# Redesigning a Minibinder Interface on an SDR Family Oxidoreductase

## The starting design and how it sits

The target was an SDR family oxidoreductase from Alphaproteobacteria, a member of a large class of enzymes that use nicotinamide cofactors. The binder was a minibinder of 94 residues. Every structure and every binding outcome described here was computed, and none has been measured in the laboratory.

Target sequence: MTGAGSELTSLSDNRQKTGGGEMQGLLNGYRAVVVGGGRGIGHTVAQRLSEHGAKGLMCDLPDVIDHASQLSAFEKAEIDVSSEESIAAAFDRAKREFGTLDIVVANAGIVPPWRRTEDVDLDEWDRVFSINVRGVVATLKYAVPLMKMRGGTIVVTASINGITGAPLQSAYTSSKHAVLGLVRCAALELGQHDIRVNAVGPGPVLTDALRERIRFRSTEGGPTEEEAEKLLAGQTPLGRIATEDDVADGVLFLASKLSAAITGHLLPIDAGYGIN

Starting design: GRSRREEFEDAGGELAALNSLSDMMSRNAARALRAGDFDRARELVDFLRWLFADDDDAELYDEFIDQLDIYVARPSPEARARYEELMERIEAAS

This is the structural model for those sequences.
Amino acid sequence: MTGAGSELTSLSDNRQKTGGGEMQGLLNGYRAVVVGGGRGIGHTVAQRLSEHGAKGLMCDLPDVIDHASQLSAFEKAEIDVSSEESIAAAFDRAKREFGTLDIVVANAGIVPPWRRTEDVDLDEWDRVFSINVRGVVATLKYAVPLMKMRGGTIVVTASINGITGAPLQSAYTSSKHAVLGLVRCAALELGQHDIRVNAVGPGPVLTDALRERIRFRSTEGGPTEEEAEKLLAGQTPLGRIATEDDVADGVLFLASKLSAAITGHLLPIDAGYGIN
Amino acid sequence: GRSRREEFEDAGGELAALNSLSDMMSRNAARALRAGDFDRARELVDFLRWLFADDDDAELYDEFIDQLDIYVARPSPEARARYEELMERIEAAS
């Protein structure tokens, strides 16, 4: 397996990558599983890991993964994180194809409607925890045995809401706080196996979906897309909103040797918003 | 179960992005208000009104803007108390 071709990676539609050519090949020889890798942040993560030499599986629900853009280094696989059996089957496949894993990214999650505290729907709340917490627990349960021989890194997609509160979002916020508890416990246990466990904490992310909403509102009056994006950019210390590529670069950093002394922590990727 | 697939298809993450953005804008508006930067506070709440025009909160944003404009035109303890109350409600609704 040679990773030499990644040096000449062309520009993506998400702009010039950070860390020019000397960062390519950073993950050469690494085998990865990206859970929740069929779209959005997760797919951008799979793409970024591929660009730096990793190979593996990008996993998502059947209809999501069927429509995911193809990556030559990452095979598509089905996973439903609400099903322990489905998670087990995905990691059985990874074991058959690769033997061991070096990188596991746990990105699957859901965002419920806003609810006042007194209006919380406890069935909905349970559903959020089954995906955002139990799904991550189960992912680690089946991933860790494949990582103990060689060590590796686990990166969980949390949120800045894992360390702060937000009104009307108690189910989501609580679930992201719970994930950081898991990250800390796993990091303490797995360090002896050279397995690091960390989380990324996105804040506001200027996704294609958010751009589409802004574009639509602009056609109905008010500020133009350009004016709206400029106003949003002014809201953070860095003068811009984080992108899916920024999150993927954070995951790349945590997945690589560049973060070798970092375990048990949340890396906020929010352009400085969370410290205001 | 299969119902969970629909939740993974949350509009390309649109809801999560809107929640985080609303939270950021509301906190920054409140901060601007505490610093006496009334123009910035007004601008940020007006942006929320525009982006969420068909949301239940549109009236709250309108009411805040009206009360802030009253205070800016003729400062009084009553006008200040009112826009401060409305800003707290905006933050809670974010």
């Amino acid at each position: 397996m040679t990773g030499a071709g990644s040096e000449l990676t062309s520009l993506s539609d998400n702009r010039q990558k950070t860390g020019g050519g000397e960062m390519q090949g950073l993950l050469n020889g690494y085998r990865a599983v990206v859970v929740g890798g069929g779209r959005g942040i997760g797919h951008t993560v799979a793409q970024r890991l591929s660009e730096h030499g990793a190979k593996g599986l990008m996993c998502d629900l059947p209809d999501v993964i069927d429509h995911a853009s193809q990556l030559s280094a990452f095979e598509k696989a089905e996973i439903d994180v609400s099903s322990e059996e489905s998670i087990a089957a995905a990691f059985d496949r990874a074991k058959r194809e690769f033997g061991t894993l070096d990188i596991v990214v746990a990105n699957a999650g859901i965002v419920p409607p806003w609810r006042r505290t007194e209006d919380v729907d406890l069935d909905e709340w349970d559903r959020v925890f089954s995906i955002n917490v139990r799904g991550v627990v189960a992912t680690l349960k089946y991933a860790v045995p494949l990582m103990k021989m060689r060590g590796g890194t686990i990166v969980v997609t949390a949120s800045i809401n894992g360390i702060t509160g937000a009104p009307l979002q108690s189910a989501y916020t609580s679930s992201k706080h719970a994930v950081l508890g898991l990250v800390r416990c796993a990091a303490l246990e797995l360090g002896q196996h050279d397995i690091r466990v960390n989380a990324v904490g996105p804040g506001p992310v200027l996704t294609d979906a958010l751009r589409e909403r802004i574009r639509f509102r602009s056609t109905e009056g008010g500020p133009t897309e350009e004016e709206a994006e400029k106003l949003l950019a002014g809201q953070t210390p860095l003068g811009r909103i984080a992108t899916e590529d920024d999150v993927a670069d954070g995951v790349l950093f945590l997945a690589s040797k560049l973060s070798a002394a970092i375990t048990g922590h949340l890396l906020p990727i929010d352009a400085g918003y969370g410290i205001n | 179960g299969r119902s969970r697939r629909e939740e993974f298809e949350d509009a390309g993450g649109e809801l999560a992005a809107l929640n985080s953005l609303s939270d950021m804008m509301s906190r920054n508006a409140a901060r601007a208000l505490r610093a006496g930067d009334f123009d910035r506070a007004r601008e940020l709440v007006d942006f929320l009104r525009w982006l969420f025009a068909d949301d239940d909160d549109a009236e709250l944003y309108d009411e805040f803007i009206d009360q802030l404009d009253i205070y800016v035109a003729r400062p009084s303890p009553e006008a200040r108390a009112r826009y401060e109350e409305l800003m707290e409600r905006i933050e809670a609704a974010s």

In the starting model, the binder's N-terminal loop ran beside the target loop around I110 and W114. Binder F8 packed on target I110, and binder E7 paired with target R127. Helix 1 of the binder carried L21 against target L210 and L232, and M24 against P204, Q235, I241 and Y273. Helix 2 brought F47 to target A228, L231 and L232, and W50 to the region from I214 to A228. Charge also played a part, with binder E14 forming a salt bridge to target R213. Each candidate below was compared with the running best at that point.

## Helix 1 and helix 2 against the target's C-terminal half

The first candidate carried R31Q, late in helix 1. Predicted binding was unchanged, and the mutation was not kept. R31 had hydrogen-bonded to the backbone of target N276 and packed on that residue, whereas Q31 made only slight contact with it. The shorter, uncharged side chain gave up this contact at no predicted cost, which suggests that it contributed little.

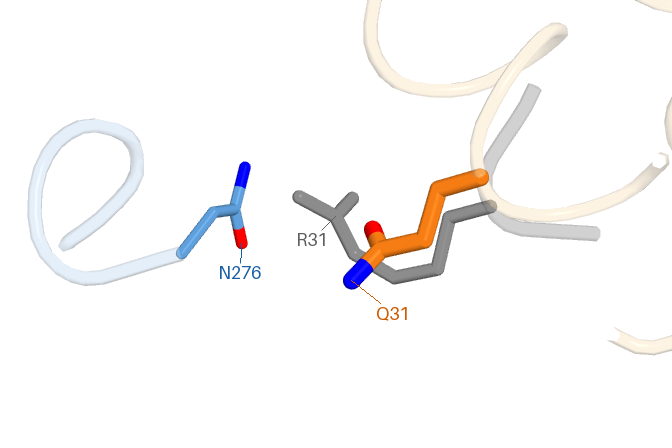
Close-up of R31Q with target residue N276; the old side chain is gray, the new one orange and the target blue. These views use one predicted model apiece and draw its polar contacts as dashes; the discussion ignores those that don't recur across predictions.

W50S, in helix 2, came next. By the model this candidate was less likely to bind, so W50 stayed. The tryptophan had packed on target I214, R217, S218, P223 and A228, and its side chain had hydrogen-bonded to the backbone of G221. S50 kept only the hydrogen bond from its own backbone to R217. A small polar side chain probably could not replace the broad aromatic surface.

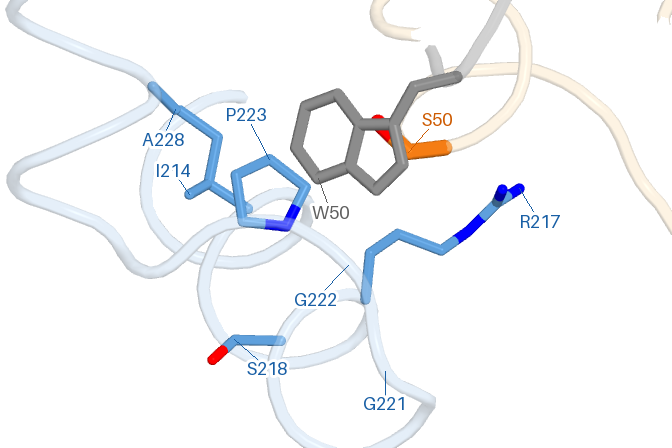
Close-up of W50S with target residues I214, R217, S218, G221, G222, P223 and A228.

In the third candidate, N28P altered helix 1. Predicted affinity was about the same, and N28 was retained. The asparagine's hydrogen bonds to target Q235, one of them to its backbone, disappeared, and the whole pose shifted. Binder S20 gained a hydrogen bond to the backbone of target V205, while L21 lost its packing on L232. With gains and losses spread this widely, the contacts do not say why the result held level.

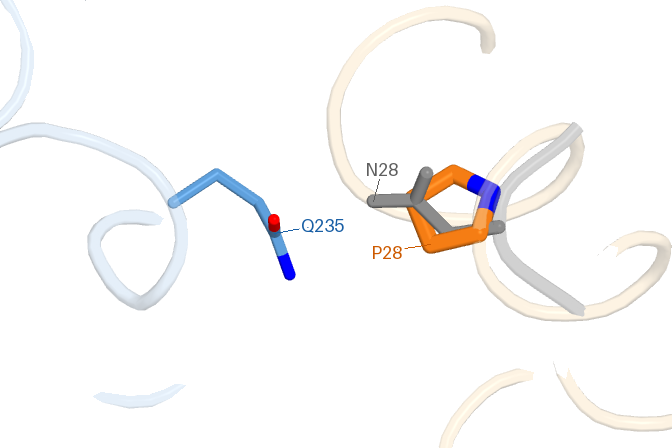
Close-up of N28P with target residue Q235, the old binder laid onto the new pose.

M24T changed another helix 1 residue. Predicted affinity fell, and M24 remained in the running best. The methionine had packed on target P204, Q235, I241 and Y273, with a hydrogen bond from its backbone to Y273. T24 kept only packing on Y273. Threonine is smaller and more polar, so it likely covered too little of this mostly hydrophobic patch.

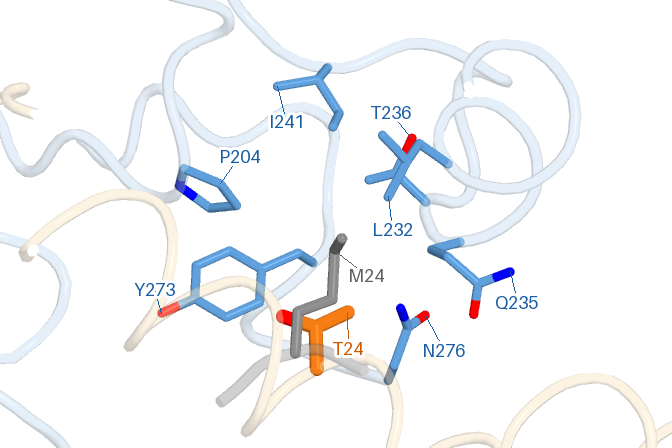
Close-up of M24T with target residues P204, L232, Q235, T236, I241, Y273 and N276.

The fifth candidate had F47V in helix 2. It was predicted to bind worse and was set aside. F47 had packed on target A228, L231 and L232. For V47 the model did not settle on a trustworthy arrangement, so its new contacts cannot be read. Valine is hydrophobic too, but much smaller, and the loss of aromatic bulk may be what mattered.

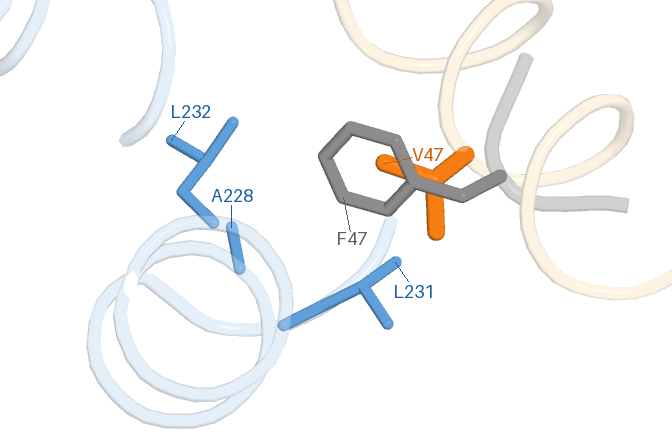
Close-up of F47V with target residues A228, L231 and L232.

## Helix 4 beside the target's tryptophan loop

A92L was placed near the end of helix 4. Predicted binding was improved, and L92 was carried forward. A92 had only grazed target P167 and L168, while L92 packed on R115 and L168. The larger hydrophobic side chain probably made better use of this edge. Elsewhere, binder D10 formed a salt bridge with target R39, although N28 lost its hydrogen bond to the backbone of Q235.

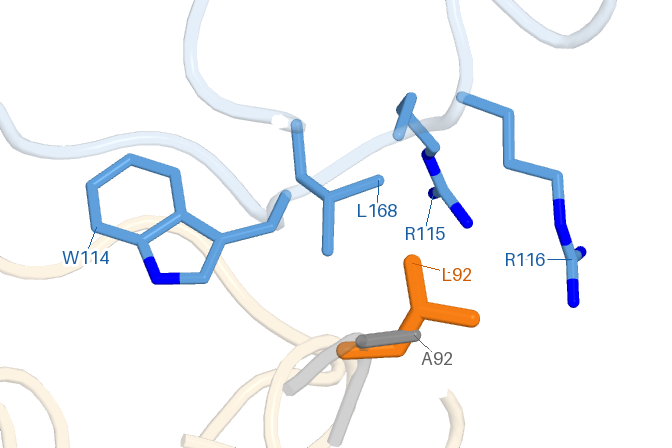
Close-up of A92L with target residues W114, R115, R116 and L168, the old binder laid onto the new pose.

## Positions 27 and 50

The next candidate joined R27N in helix 1 with W50H in helix 2. Predicted affinity was far lower, and neither mutation was kept. R27 had packed on target A166, and N27 made only faint contacts there and with Q169 and Y273. H50 packed on G222 and P223 and kept its backbone hydrogen bond to R217, but lost the tryptophan's bond to the backbone of G221 and much of its packing. The pair alone cannot show how the loss was shared.

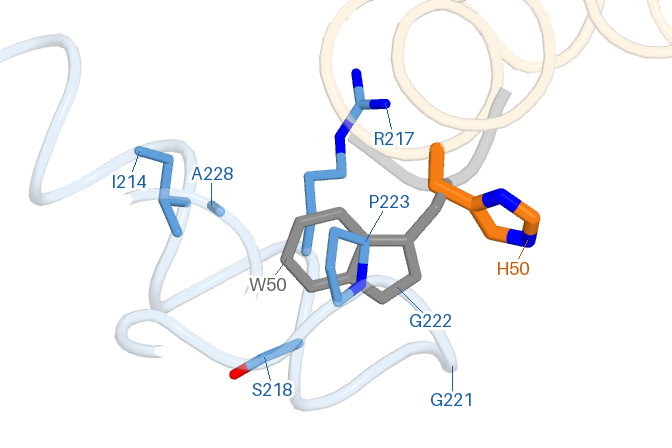
Close-up of W50H, from the candidate that also carried R27N, with target residues I214, R217, S218, G221, G222, P223 and A228.

W50H was then tried alone. This candidate was again predicted to bind worse, though not by as wide a margin, and W50 stayed. Here H50 kept both hydrogen bonds, to R217 and to the backbone of G221, but lost packing on target I214, R217, S218 and A228. Histidine is aromatic but smaller and more polar than tryptophan, so the lost packing is the likely cost.

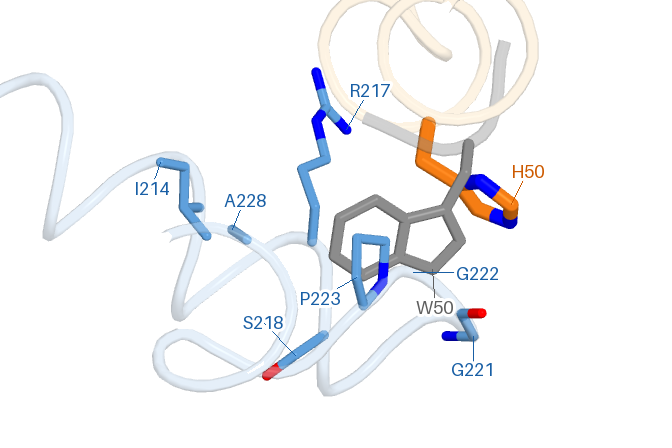
Close-up of W50H alone with target residues I214, R217, S218, G221, G222, P223 and A228.

R27Q followed, by itself. By the model this candidate was more likely to bind, and Q27 joined L92 in the running best. R27 had packed on target A166; Q27 had only loose contacts with A166, Q169 and Y273. Binder D23 gained a hydrogen bond to target W114. These changes do not clearly explain the improvement, since the mutated residue itself gained no firm contact.

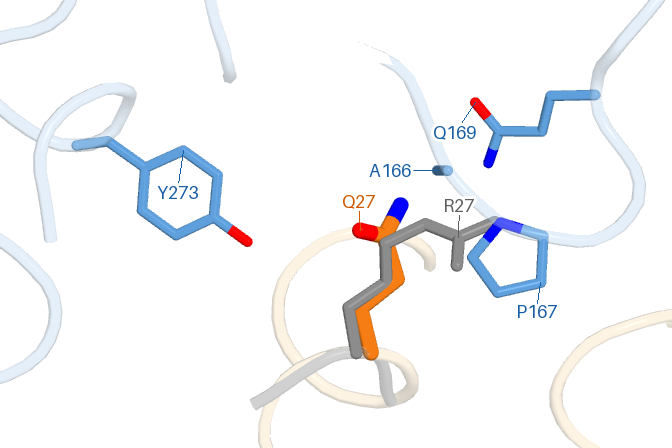
Close-up of R27Q with target residues A166, P167, Q169 and Y273.

## The N-terminal loop and the start of helix 1

Two aromatic mutations in the N-terminal loop, R5W plus F8Y, made up the next candidate. Predicted affinity was essentially level, and the running best did not change. F8 had packed on target I110, P112, E124, R127 and V128, but Y8 only brushed I110. W5 instead packed on E124 and R127, as the pose shifted. One aromatic residue seems to have taken over part of the other's place.

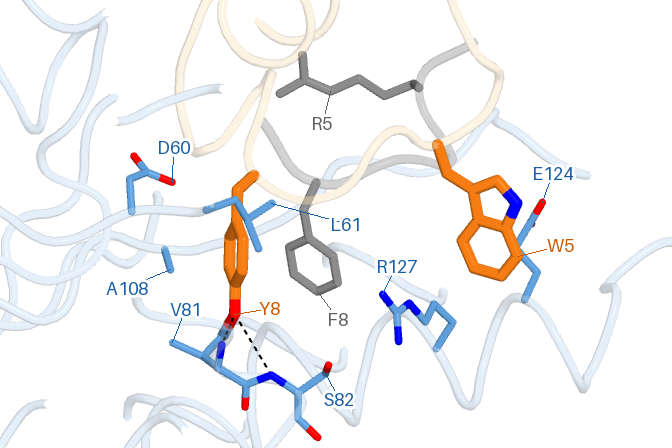
Close-up of R5W plus F8Y with target residues D60, L61, V81, S82, A108, E124 and R127, the old binder laid onto the new pose.

E9A in the loop and L21V in helix 1 were tested together. Predicted affinity rose, and both were carried forward. A9 kept the backbone-to-backbone hydrogen bond with target V111, so the glutamate side chain was not needed for it. V21 still packed on L210 but no longer on L232. Binder S20 gained a hydrogen bond to the backbone of V205, and L44 gained packing on L231. The credit cannot be divided between the two mutations.

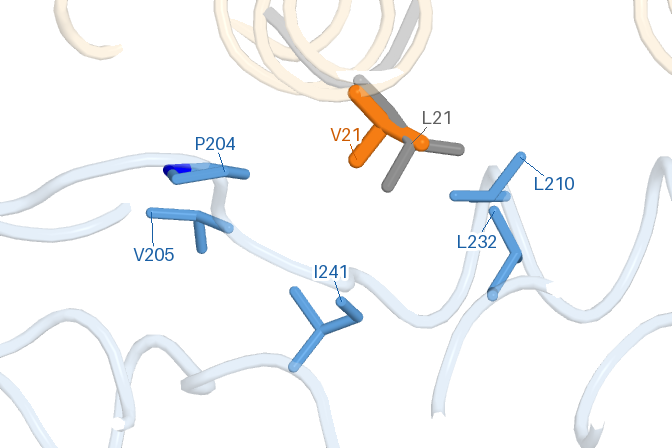
Close-up of L21V, from the candidate that also carried E9A, with target residues P204, V205, L210, L232 and I241.

## Helix 2 again, and the two ends of the chain

L44E put a charged residue into helix 2. Predicted binding was reduced, and L44 was retained. The leucine had packed on target L231; E44 gave that up for a hydrogen bond to Q235. Nearby, binder M25 lost its packing on L232 and Q235. A charged side chain is a poor partner for a leucine, and the new hydrogen bond evidently did not make up for it in the model.

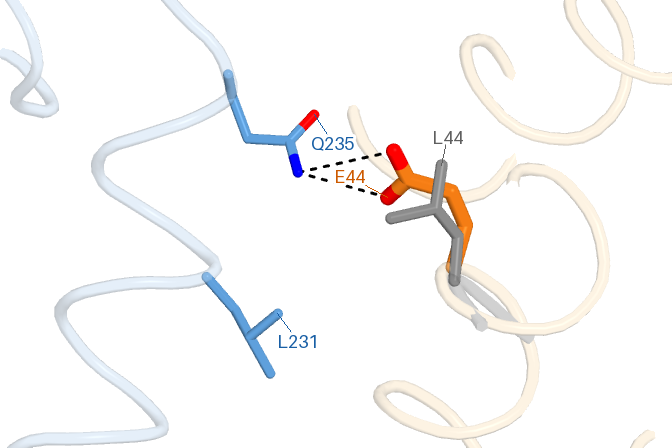
Close-up of L44E with target residues L231 and Q235.

R5W returned without F8Y, now alongside A9 and V21. Predicted affinity fell steeply, and R5 stayed. R5 had made only a faint contact with target P113, whereas W5 packed on I110, E124 and R127. Those are residues that F8 had covered, and F8 lost all three as the pose shifted. The bulky newcomer probably competed with F8. Why this cost so much more than the earlier pair is unclear, as the surrounding design also differed.

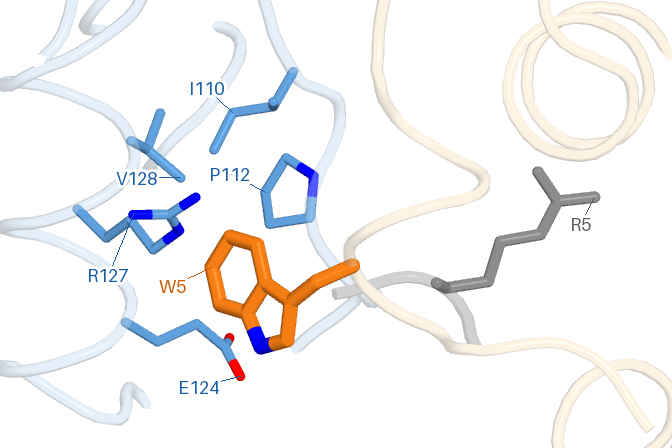
Close-up of R5W with target residues I110, P112, E124, R127 and V128, the old binder laid onto the new pose.

S94Y changed the binder's last residue. The candidate was predicted to bind worse, and S94 was kept. S94 had lain close to target W114 with little contact; Y94 formed a hydrogen bond from its backbone to W114, and binder D23 also regained one to the same residue. The listed contacts therefore show gains, and they do not explain the decline.

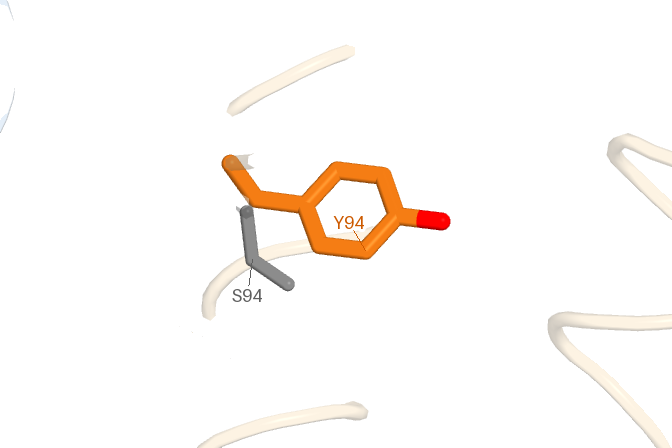
Close-up of S94Y, with no target residue close enough to be drawn.

The last candidate paired A11V in the N-terminal loop with V21L, which restored the original leucine in helix 1. Predicted affinity was lower, and neither mutation was adopted. V11 kept the backbone-to-backbone hydrogen bond and packing with target G109 and added I110. L21 recovered L232, but S20 lost its hydrogen bond to the backbone of V205, and D10 no longer packed on R39. More hydrophobic contact at these two positions did not help, though which mutation did the harm is unknown.

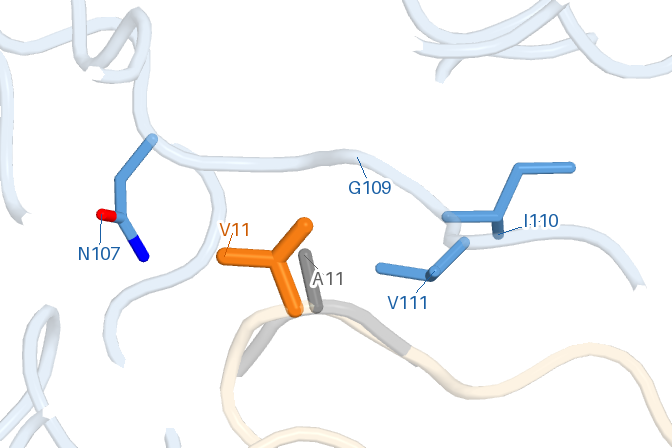
Close-up of A11V, from the candidate that also carried V21L, with target residues N107, G109, I110 and V111.

## The final design and what this target wants

The overall best design carried E9A, L21V, R27Q and A92L, and its predicted affinity was far higher than that of the starting design.

Final design: GRSRREEFADAGGELAALNSVSDMMSQNAARALRAGDFDRARELVDFLRWLFADDDDAELYDEFIDQLDIYVARPSPEARARYEELMERIELAS

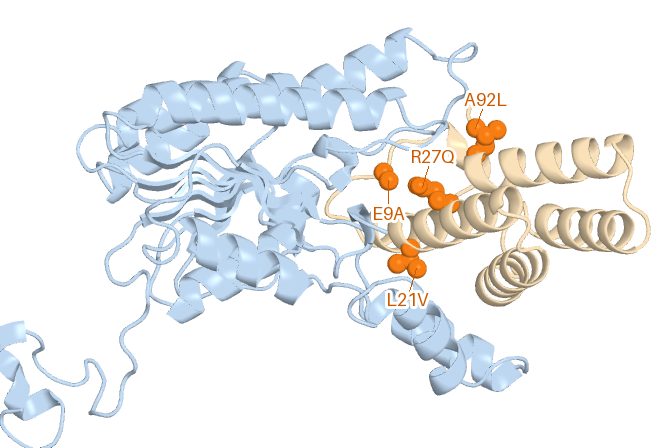
The whole final complex, target pale blue and binder pale orange, with the side chains that differ from the start (E9A, L21V, R27Q and A92L) as orange spheres.

The predictions favor a hydrophobic core on helices 1 and 2. Position 50 wants tryptophan: serine and histidine both did worse, even where histidine kept the hydrogen bonds. Position 47 favors phenylalanine over valine, position 24 methionine over threonine, and position 44 leucine over glutamate. These residues face a surface built largely from target P204, A228, L231, L232, I241 and Y273. Leucine at position 92 extends the contact to R115 and L168.

Size must still suit the place. Valine at position 21 came with a gain and its reversal to leucine with a loss, but each was tested alongside another mutation, so the preference is only suggested. In the N-terminal loop, F8 appears worth protecting, and tryptophan at position 5 is a risk because it takes over F8's contacts. Glutamine suits position 27 better than arginine, for reasons the contacts leave open.

Acidic binder residues fit the target's basic rim: in the final model D10 pairs with R39, D54 with R217 and E88 with R116. None of these was mutated, so their value is inferred, and D10 also lies near the like-charged D60. What the predictions advise against is trimming or adding polarity to the core, and counting a new hydrogen bond as a gain in itself. D23 bonded to W114 in improved and weakened candidates alike.